The target is a DUF4189 domain-containing protein from Xanthomonas. Its site consists of one face of a helix and the neighbouring strands and loops, and the binder is a 112-residue nanobody.

Target sequence: MKEISMNVKIIIFFLTLMSTFSATAEQGCPPGQYPIGGQGVAACAPIPQGGSGQQDPRPIGKWIRTWGAVAHDPQNGILGVSLGKLSKREAEKDALNKCLEGGGADCKAWESYQNQCAAIAGPQKDGRDVPGAPYFARGPSLEDVQNTAKVGCASASGLTCAVLYSACSEPIFKSY

Starting nanobody: EVQLVESGGGLVQAGGSLRLSCVASGITIKNLDLAWYRQPPGNERDWVATILNKYSAYADSVKGRFTVSRDNAKNTLYLQMNSLEPEDTATYYCWDHQNYIWGQGTLVTVSS

Every structure and outcome here comes from computation rather than measurement. Residues are numbered sequentially along each chain, not by an antibody scheme.

At the start, the binder's Tyr37, Thr50 and His97 hydrogen-bond to target Asp144, while CDR2 follows the helix to Ser155. Each round edits the parent sequence, meaning the best binder so far.

In which direction does Asp33Glu/Ser56Trp push binding?

Prediction: Downward. The original residues only graze the target, Asp33 at Tyr135 and Thr148, and Ser56 at Val151. Both replacements are larger and may crowd the helix, but the variant has no reliable pose to inspect.

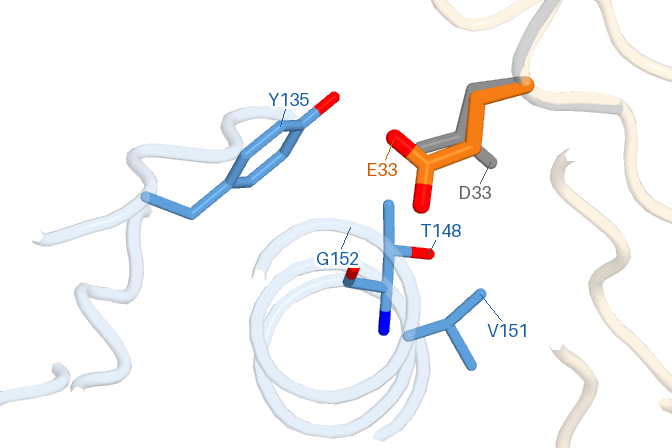
Asp33Glu is overlaid on the parent pose near target Tyr135 and Thr148, with the old side chain gray, the new orange and target residues blue. The close-ups each come from a single predicted structure, whose polar contacts are dashed; the text goes by what most predictions agree on, which may be fewer bonds.

Does Tyr55Phe/Tyr100His reduce the binder's affinity?

Prediction: No, affinity seems steady. In CDR2, Phe55 keeps target Ala154 and Ser155 and adds Val151. In CDR3, His100 still rests against target Arg138 but loses tyrosine's hydrogen bond. The pose shifts, and gain and loss may cancel. Neither edit is kept.

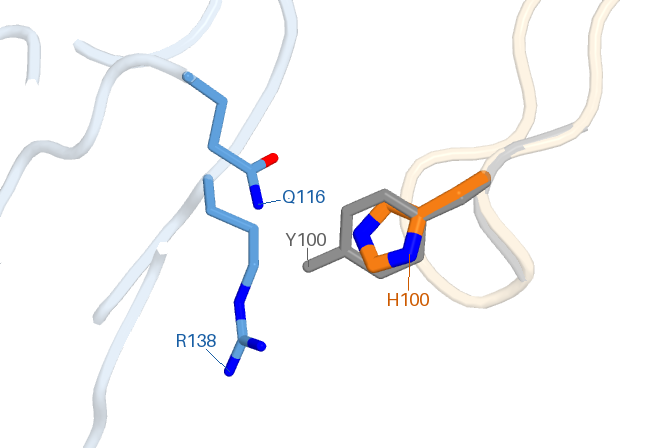
Tyr100His is shown near target Gln116 and Arg138, with the old binder overlaid on the new pose.

Could Tyr55Arg/Tyr100Asp weaken the interaction?

Prediction: Yes, it likely does. The tyrosines lie against target Ala154, Ser155 and Arg138, and no dependable pose emerges for their replacements. Aspartate could in principle pair with Arg138, but charged groups may substitute poorly for this packing.

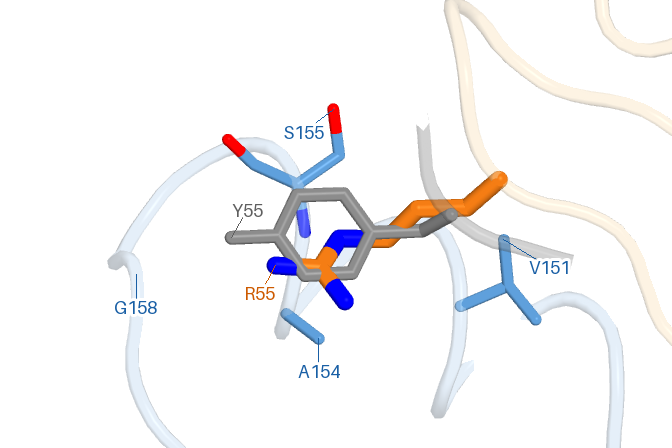
Tyr55Arg appears beside target Val151, Ala154 and Ser155.

What would you expect from Tyr55Leu/Tyr100Gln?

Prediction: Stronger binding, probably. Leu55 holds target Ala154 and Ser155 and adds a hydrophobic contact with Val151. Gln100 stays against target Arg138 while its amide hydrogen-bonds to Gln116 instead. Either could help, and both enter the parent sequence.

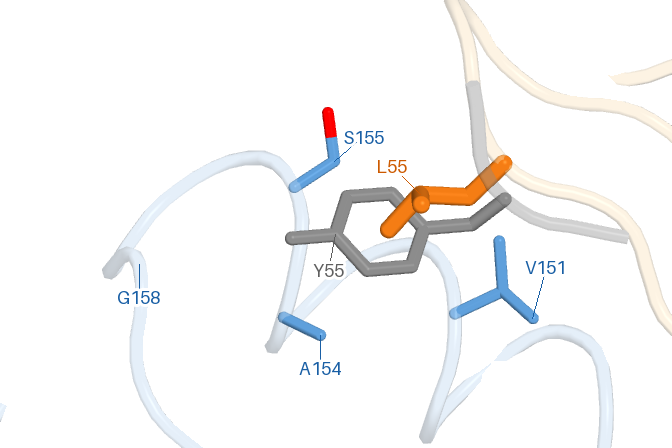
Tyr55Leu appears beside target Val151, Ala154 and Ser155.

How does Leu55Tyr/Gln98Asp affect the thermodynamic favourability of binding?

Prediction: It is essentially unaffected. Tyr55 gives up target Val151, and CDR3 position 98 loses a faint contact with target Tyr135. This hints that leucine is not essential to the previous gain. The parent sequence stays.

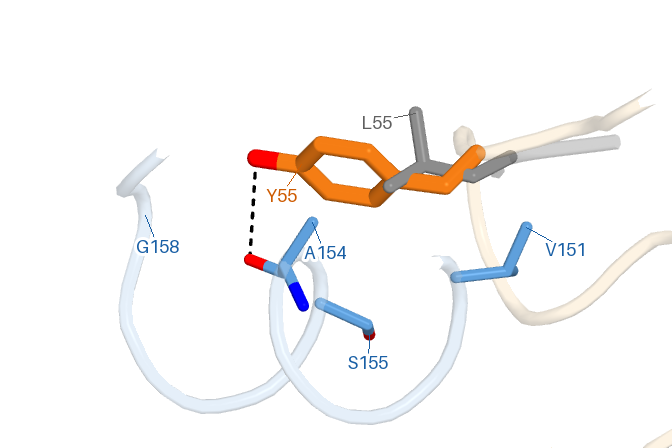
Leu55Tyr is drawn with target Val151, Ala154 and Ser155.

Is Thr50Tyr/Ala57Ile harmful or helpful to the complex?

Prediction: Very harmful. In CDR2, Thr50 hydrogen-bonds to target Asp144 and Thr148, and Ala57 sits against Asn147. The variant cannot be placed reliably, perhaps because bulky side chains do not fit so close to the helix.

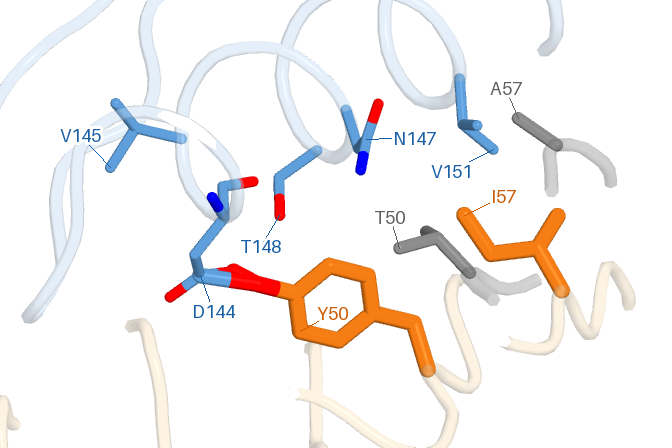
Thr50Tyr/Ala57Ile is shown with target Asp144, Asn147 and Thr148.

In which direction does Leu52Asp/His97Asn push binding?

Prediction: Sharply downward. Leu52 covers target Tyr135 and Gly152, while His97 hydrogen-bonds to target Asp144. The new pose is uncertain, but burying a charge and shortening a hydrogen-bonding side chain could both be costly.

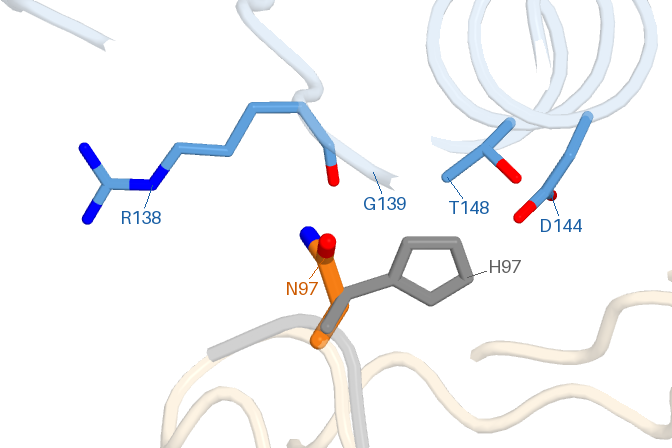
His97Asn is overlaid on the parent pose near target Arg138, Asp144 and Thr148.

Does Asp33Leu/Ala59His reduce affinity?

Prediction: Yes, it seems to fall greatly. In CDR1, Asp33 now leans on target Thr148, while CDR2's Ala59 skims target Glu143. These modest contacts do not explain the loss, and the variant offers no trustworthy pose.

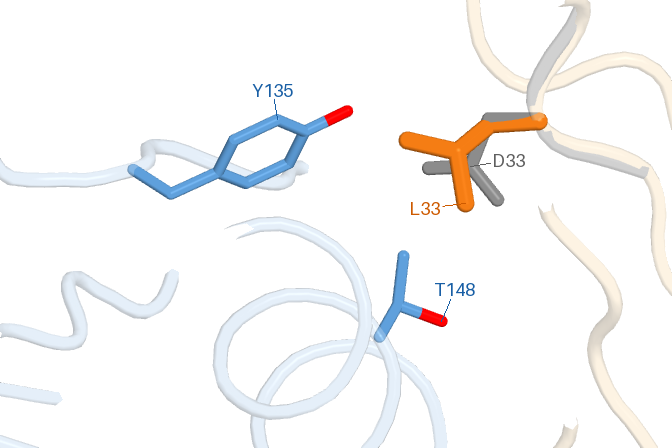
Asp33Leu is overlaid on the parent pose beside target Tyr135 and Thr148.

Could Ala35Leu/Leu55Phe weaken the interaction?

Prediction: Yes, probably severely. No clear pose remains. Phenylalanine was tolerated against target Val151, Ala154 and Ser155 in round two, so suspicion falls on CDR1's position 35, where leucine may crowd target Asp144.

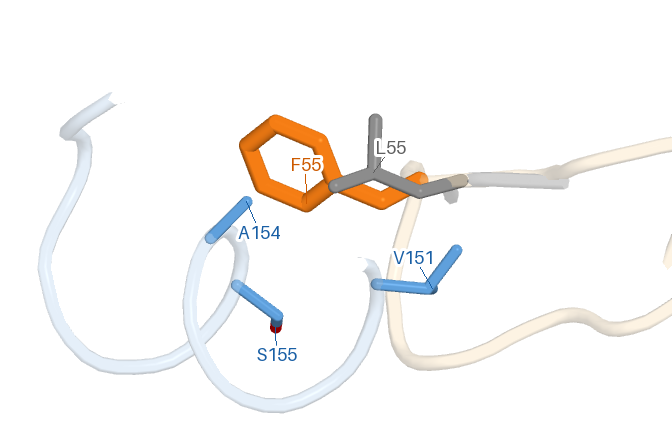
Leu55Phe appears with target Val151, Ala154 and Ser155.

What would you expect if the binder carried Ala57Gly/Gln98Thr?

Prediction: Much weaker binding, likely. Glycine removes the methyl group that meets target Asn147 and may loosen CDR2. Gln98 only brushes target Tyr135, but with the new pose unresolved, either edit could contribute.

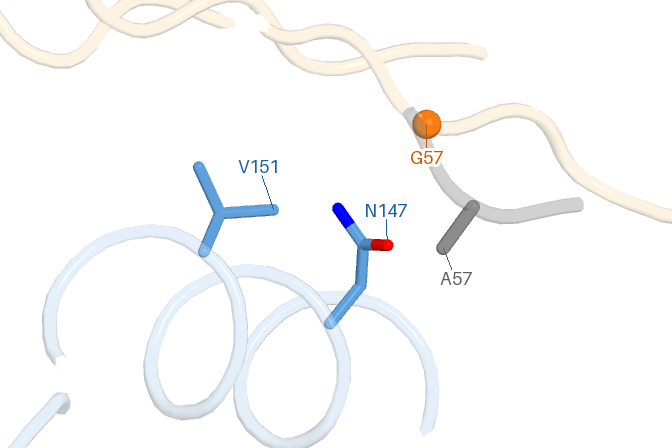
Ala57Gly is shown near target Asn147 and Val151.

How is the favourability of binding affected by Ala35Leu/Ala57Gly?

Prediction: It goes far down. The alanines beside target Asp144 and Asn147 are both replaced, leaving no convincing pose. Each edit has appeared in another large loss, suggesting that alanine fits these spaces, though neither is tested alone.

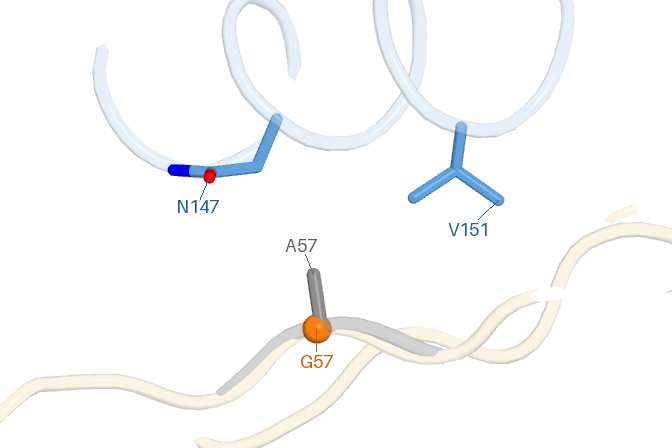
Ala57Gly is overlaid on the parent pose near target Asn147 and Val151.

Is Thr50Gly/Ser56Thr harmful or helpful?

Prediction: Very harmful. Glycine cannot make Thr50's side-chain hydrogen bonds to target Asp144 and Thr148. That seems a likelier cause than the mild change beside target Val151, although the variant's placement is uncertain.

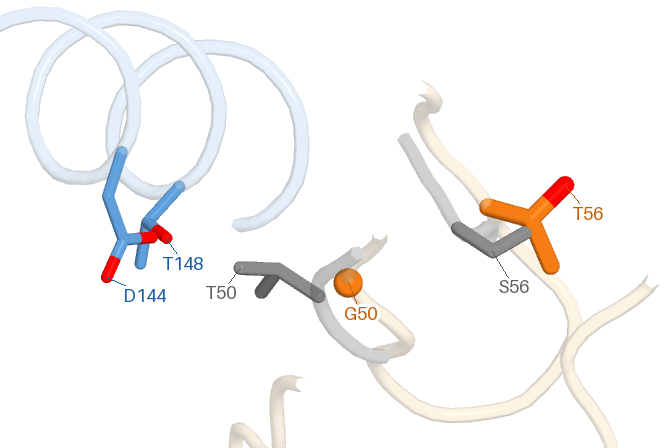
Thr50Gly/Ser56Thr is drawn with target Asp144 and Thr148.

In which direction does Asp33Val/Leu52Val push binding?

Prediction: Sharply upward. Val33 only lightly touches target Tyr135 and Thr148, and Val52 trades Tyr135 for Val151 while keeping Gly152. Binder His97 gains a hydrogen bond to the backbone of target Arg138, losing its packing against Asp144 but keeping that hydrogen bond. Removing a charge and trimming a side chain may let the binder settle better. Both edits join the parent sequence.

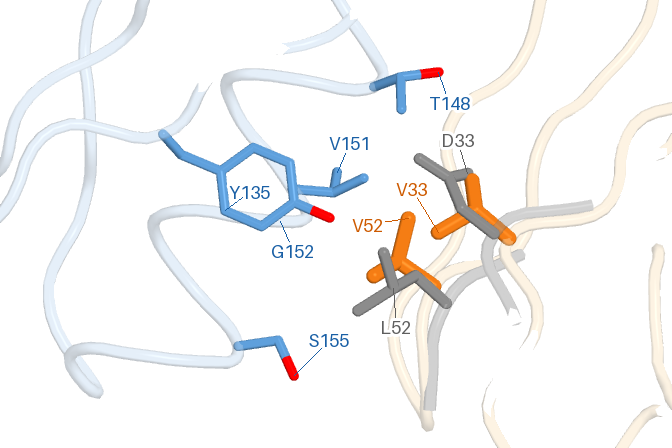
Asp33Val/Leu52Val is shown with target Tyr135, Thr148, Val151 and Gly152.

Does Ala35Ile/Thr50Ser reduce affinity?

Prediction: Yes, it seems to drop steeply. Ile35 makes only glancing contacts, and Ser50 hydrogen-bonds to target Thr148 instead of Asp144. The pose shifts, and binder Trp47 also loses its bond to Asp144. Binder Asp60 gains a backbone hydrogen bond to target Glu143 but brings like charges together. The thinner network around Asp144 plausibly drives the loss.

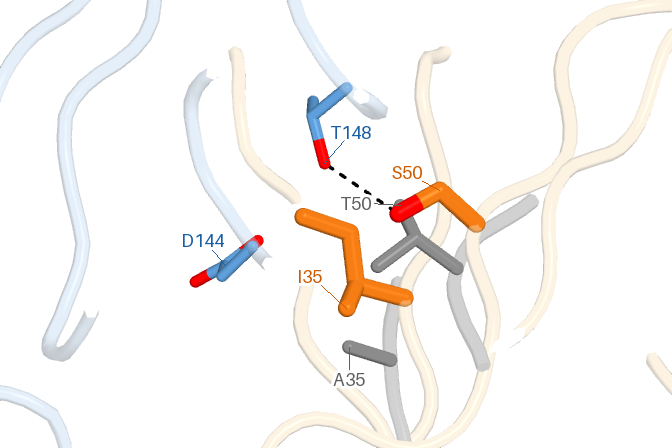
Ala35Ile/Thr50Ser appears beside target Asp144 and Thr148.

Could Ala35Arg/Ser56Tyr weaken the interaction?

Prediction: Yes, likely by a lot. The small originals just reach target Asp144 and Val151. Arginine might seem a natural partner for Asp144, but no reliable pose forms, possibly because the larger pair lacks room.

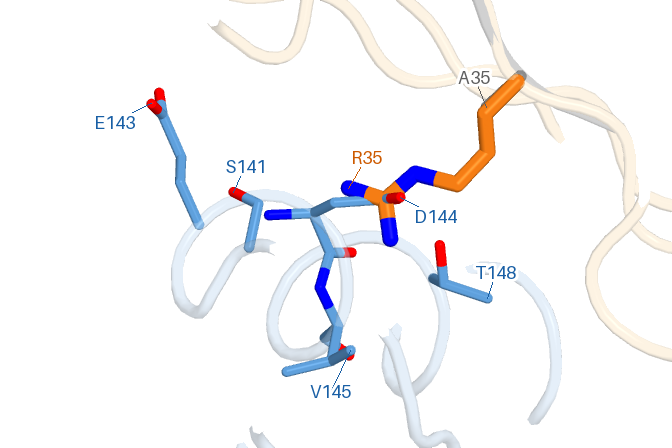
Ala35Arg is overlaid on the parent pose near target Glu143 and Asp144.

What would you expect from Val52Tyr/Trp95Ser?

Prediction: Far weaker binding, probably. Serine removes the broad CDR3 ring resting on target Pro140, while tyrosine may overfill the space at target Val151 and Gly152. The new contacts cannot be established.

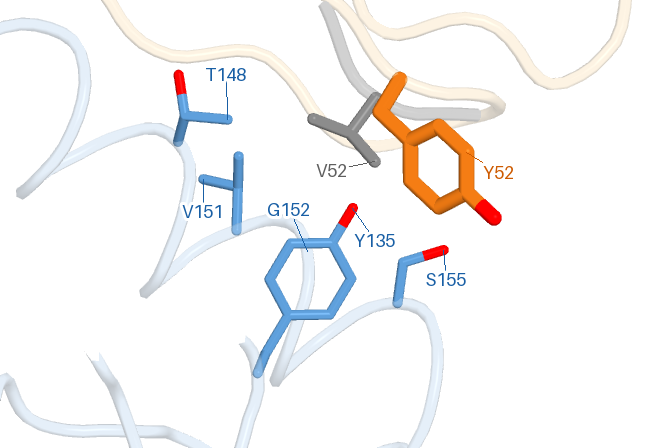
Val52Tyr is overlaid on the parent pose near target Val151 and Gly152.

How does Val33Ile/Leu55Tyr affect the favourability of binding?

Prediction: It goes down. Ile33 grazes target Tyr135 and Thr148 just as valine does, and Tyr55 adds target Val151 to Ala154 and Ser155. The contacts do not account for the decline.

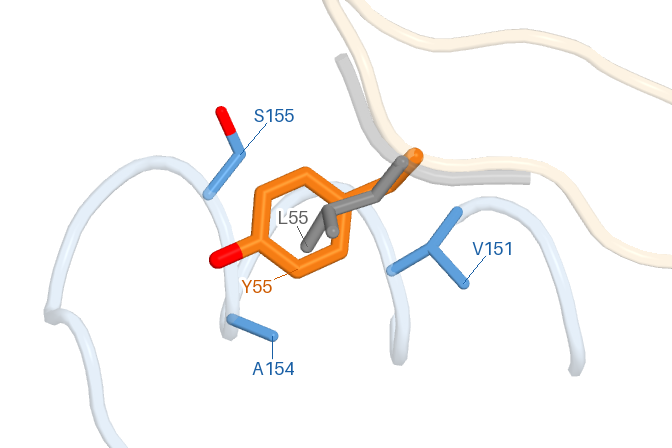
Leu55Tyr is shown beside target Val151, Ala154 and Ser155.

Is Val52Phe/Asn53Ala harmful or helpful?

Prediction: Very harmful. Phe52 reaches more of the target, adding Tyr135 and Ser155, but Ala53 loses asparagine's hydrogen bond to Ser155. The missing bond, the ring's bulk or both may outweigh the extra packing.

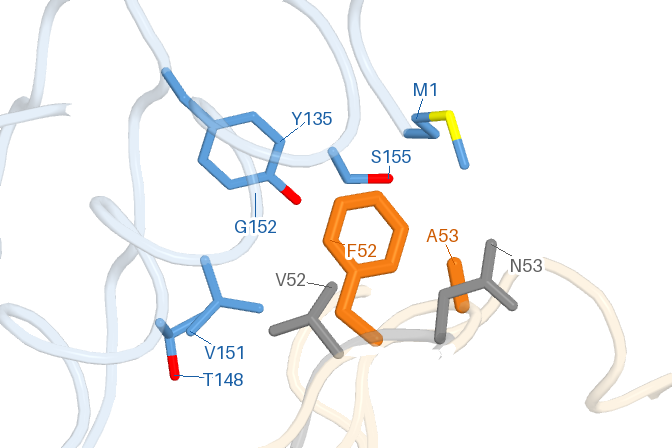
Val52Phe/Asn53Ala is drawn with target Tyr135, Val151, Gly152 and Ser155.

The best design overall carries Asp33Val/Leu52Val/Tyr55Leu/Tyr100Gln. Its interface is modelled with confidence, and it is predicted to bind far better than the start.

Final sequence: EVQLVESGGGLVQAGGSLRLSCVASGITIKNLVLAWYRQPPGNERDWVATIVNKLSAYADSVKGRFTVSRDNAKNTLYLQMNSLEPEDTATYYCWDHQNQIWGQGTLVTVSS

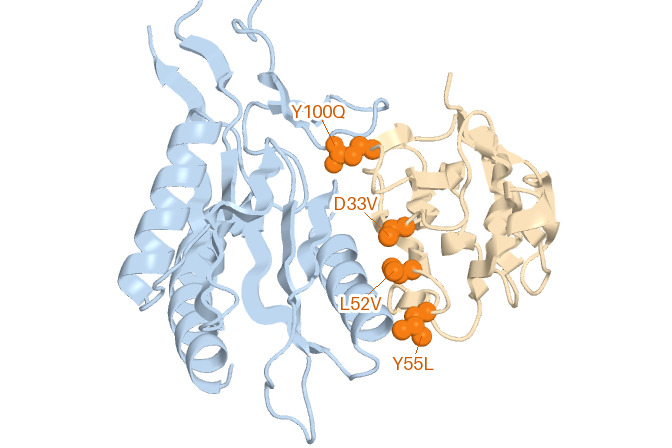
The final complex shows the target in pale blue, the binder in pale orange and the changed side chains as orange spheres.

For this target, the predictions favour a binder that surrounds Asp144 with hydrogen bonds, supplied here by Tyr37, Trp47, Thr50 and His97. Aromatic binder residues Tyr37, Trp95 and Trp102 cover target Pro140. Further polar links run from binder Asn53 to target Ser155, Gln100 to Gln116, and His97 to the Arg138 backbone.

Along the helix, they favour compact nonpolar side chains on the binder: valines at 33 and 52, alanines at 35 and 57, and leucine at the more tolerant 55. Because edits come in pairs, individual blame remains an inference, but the patterns to avoid are enlarging 35, putting rings at 52 or 56, adding charge at 52 or 55, and stripping the side chains from 50, 53, 57 or 95.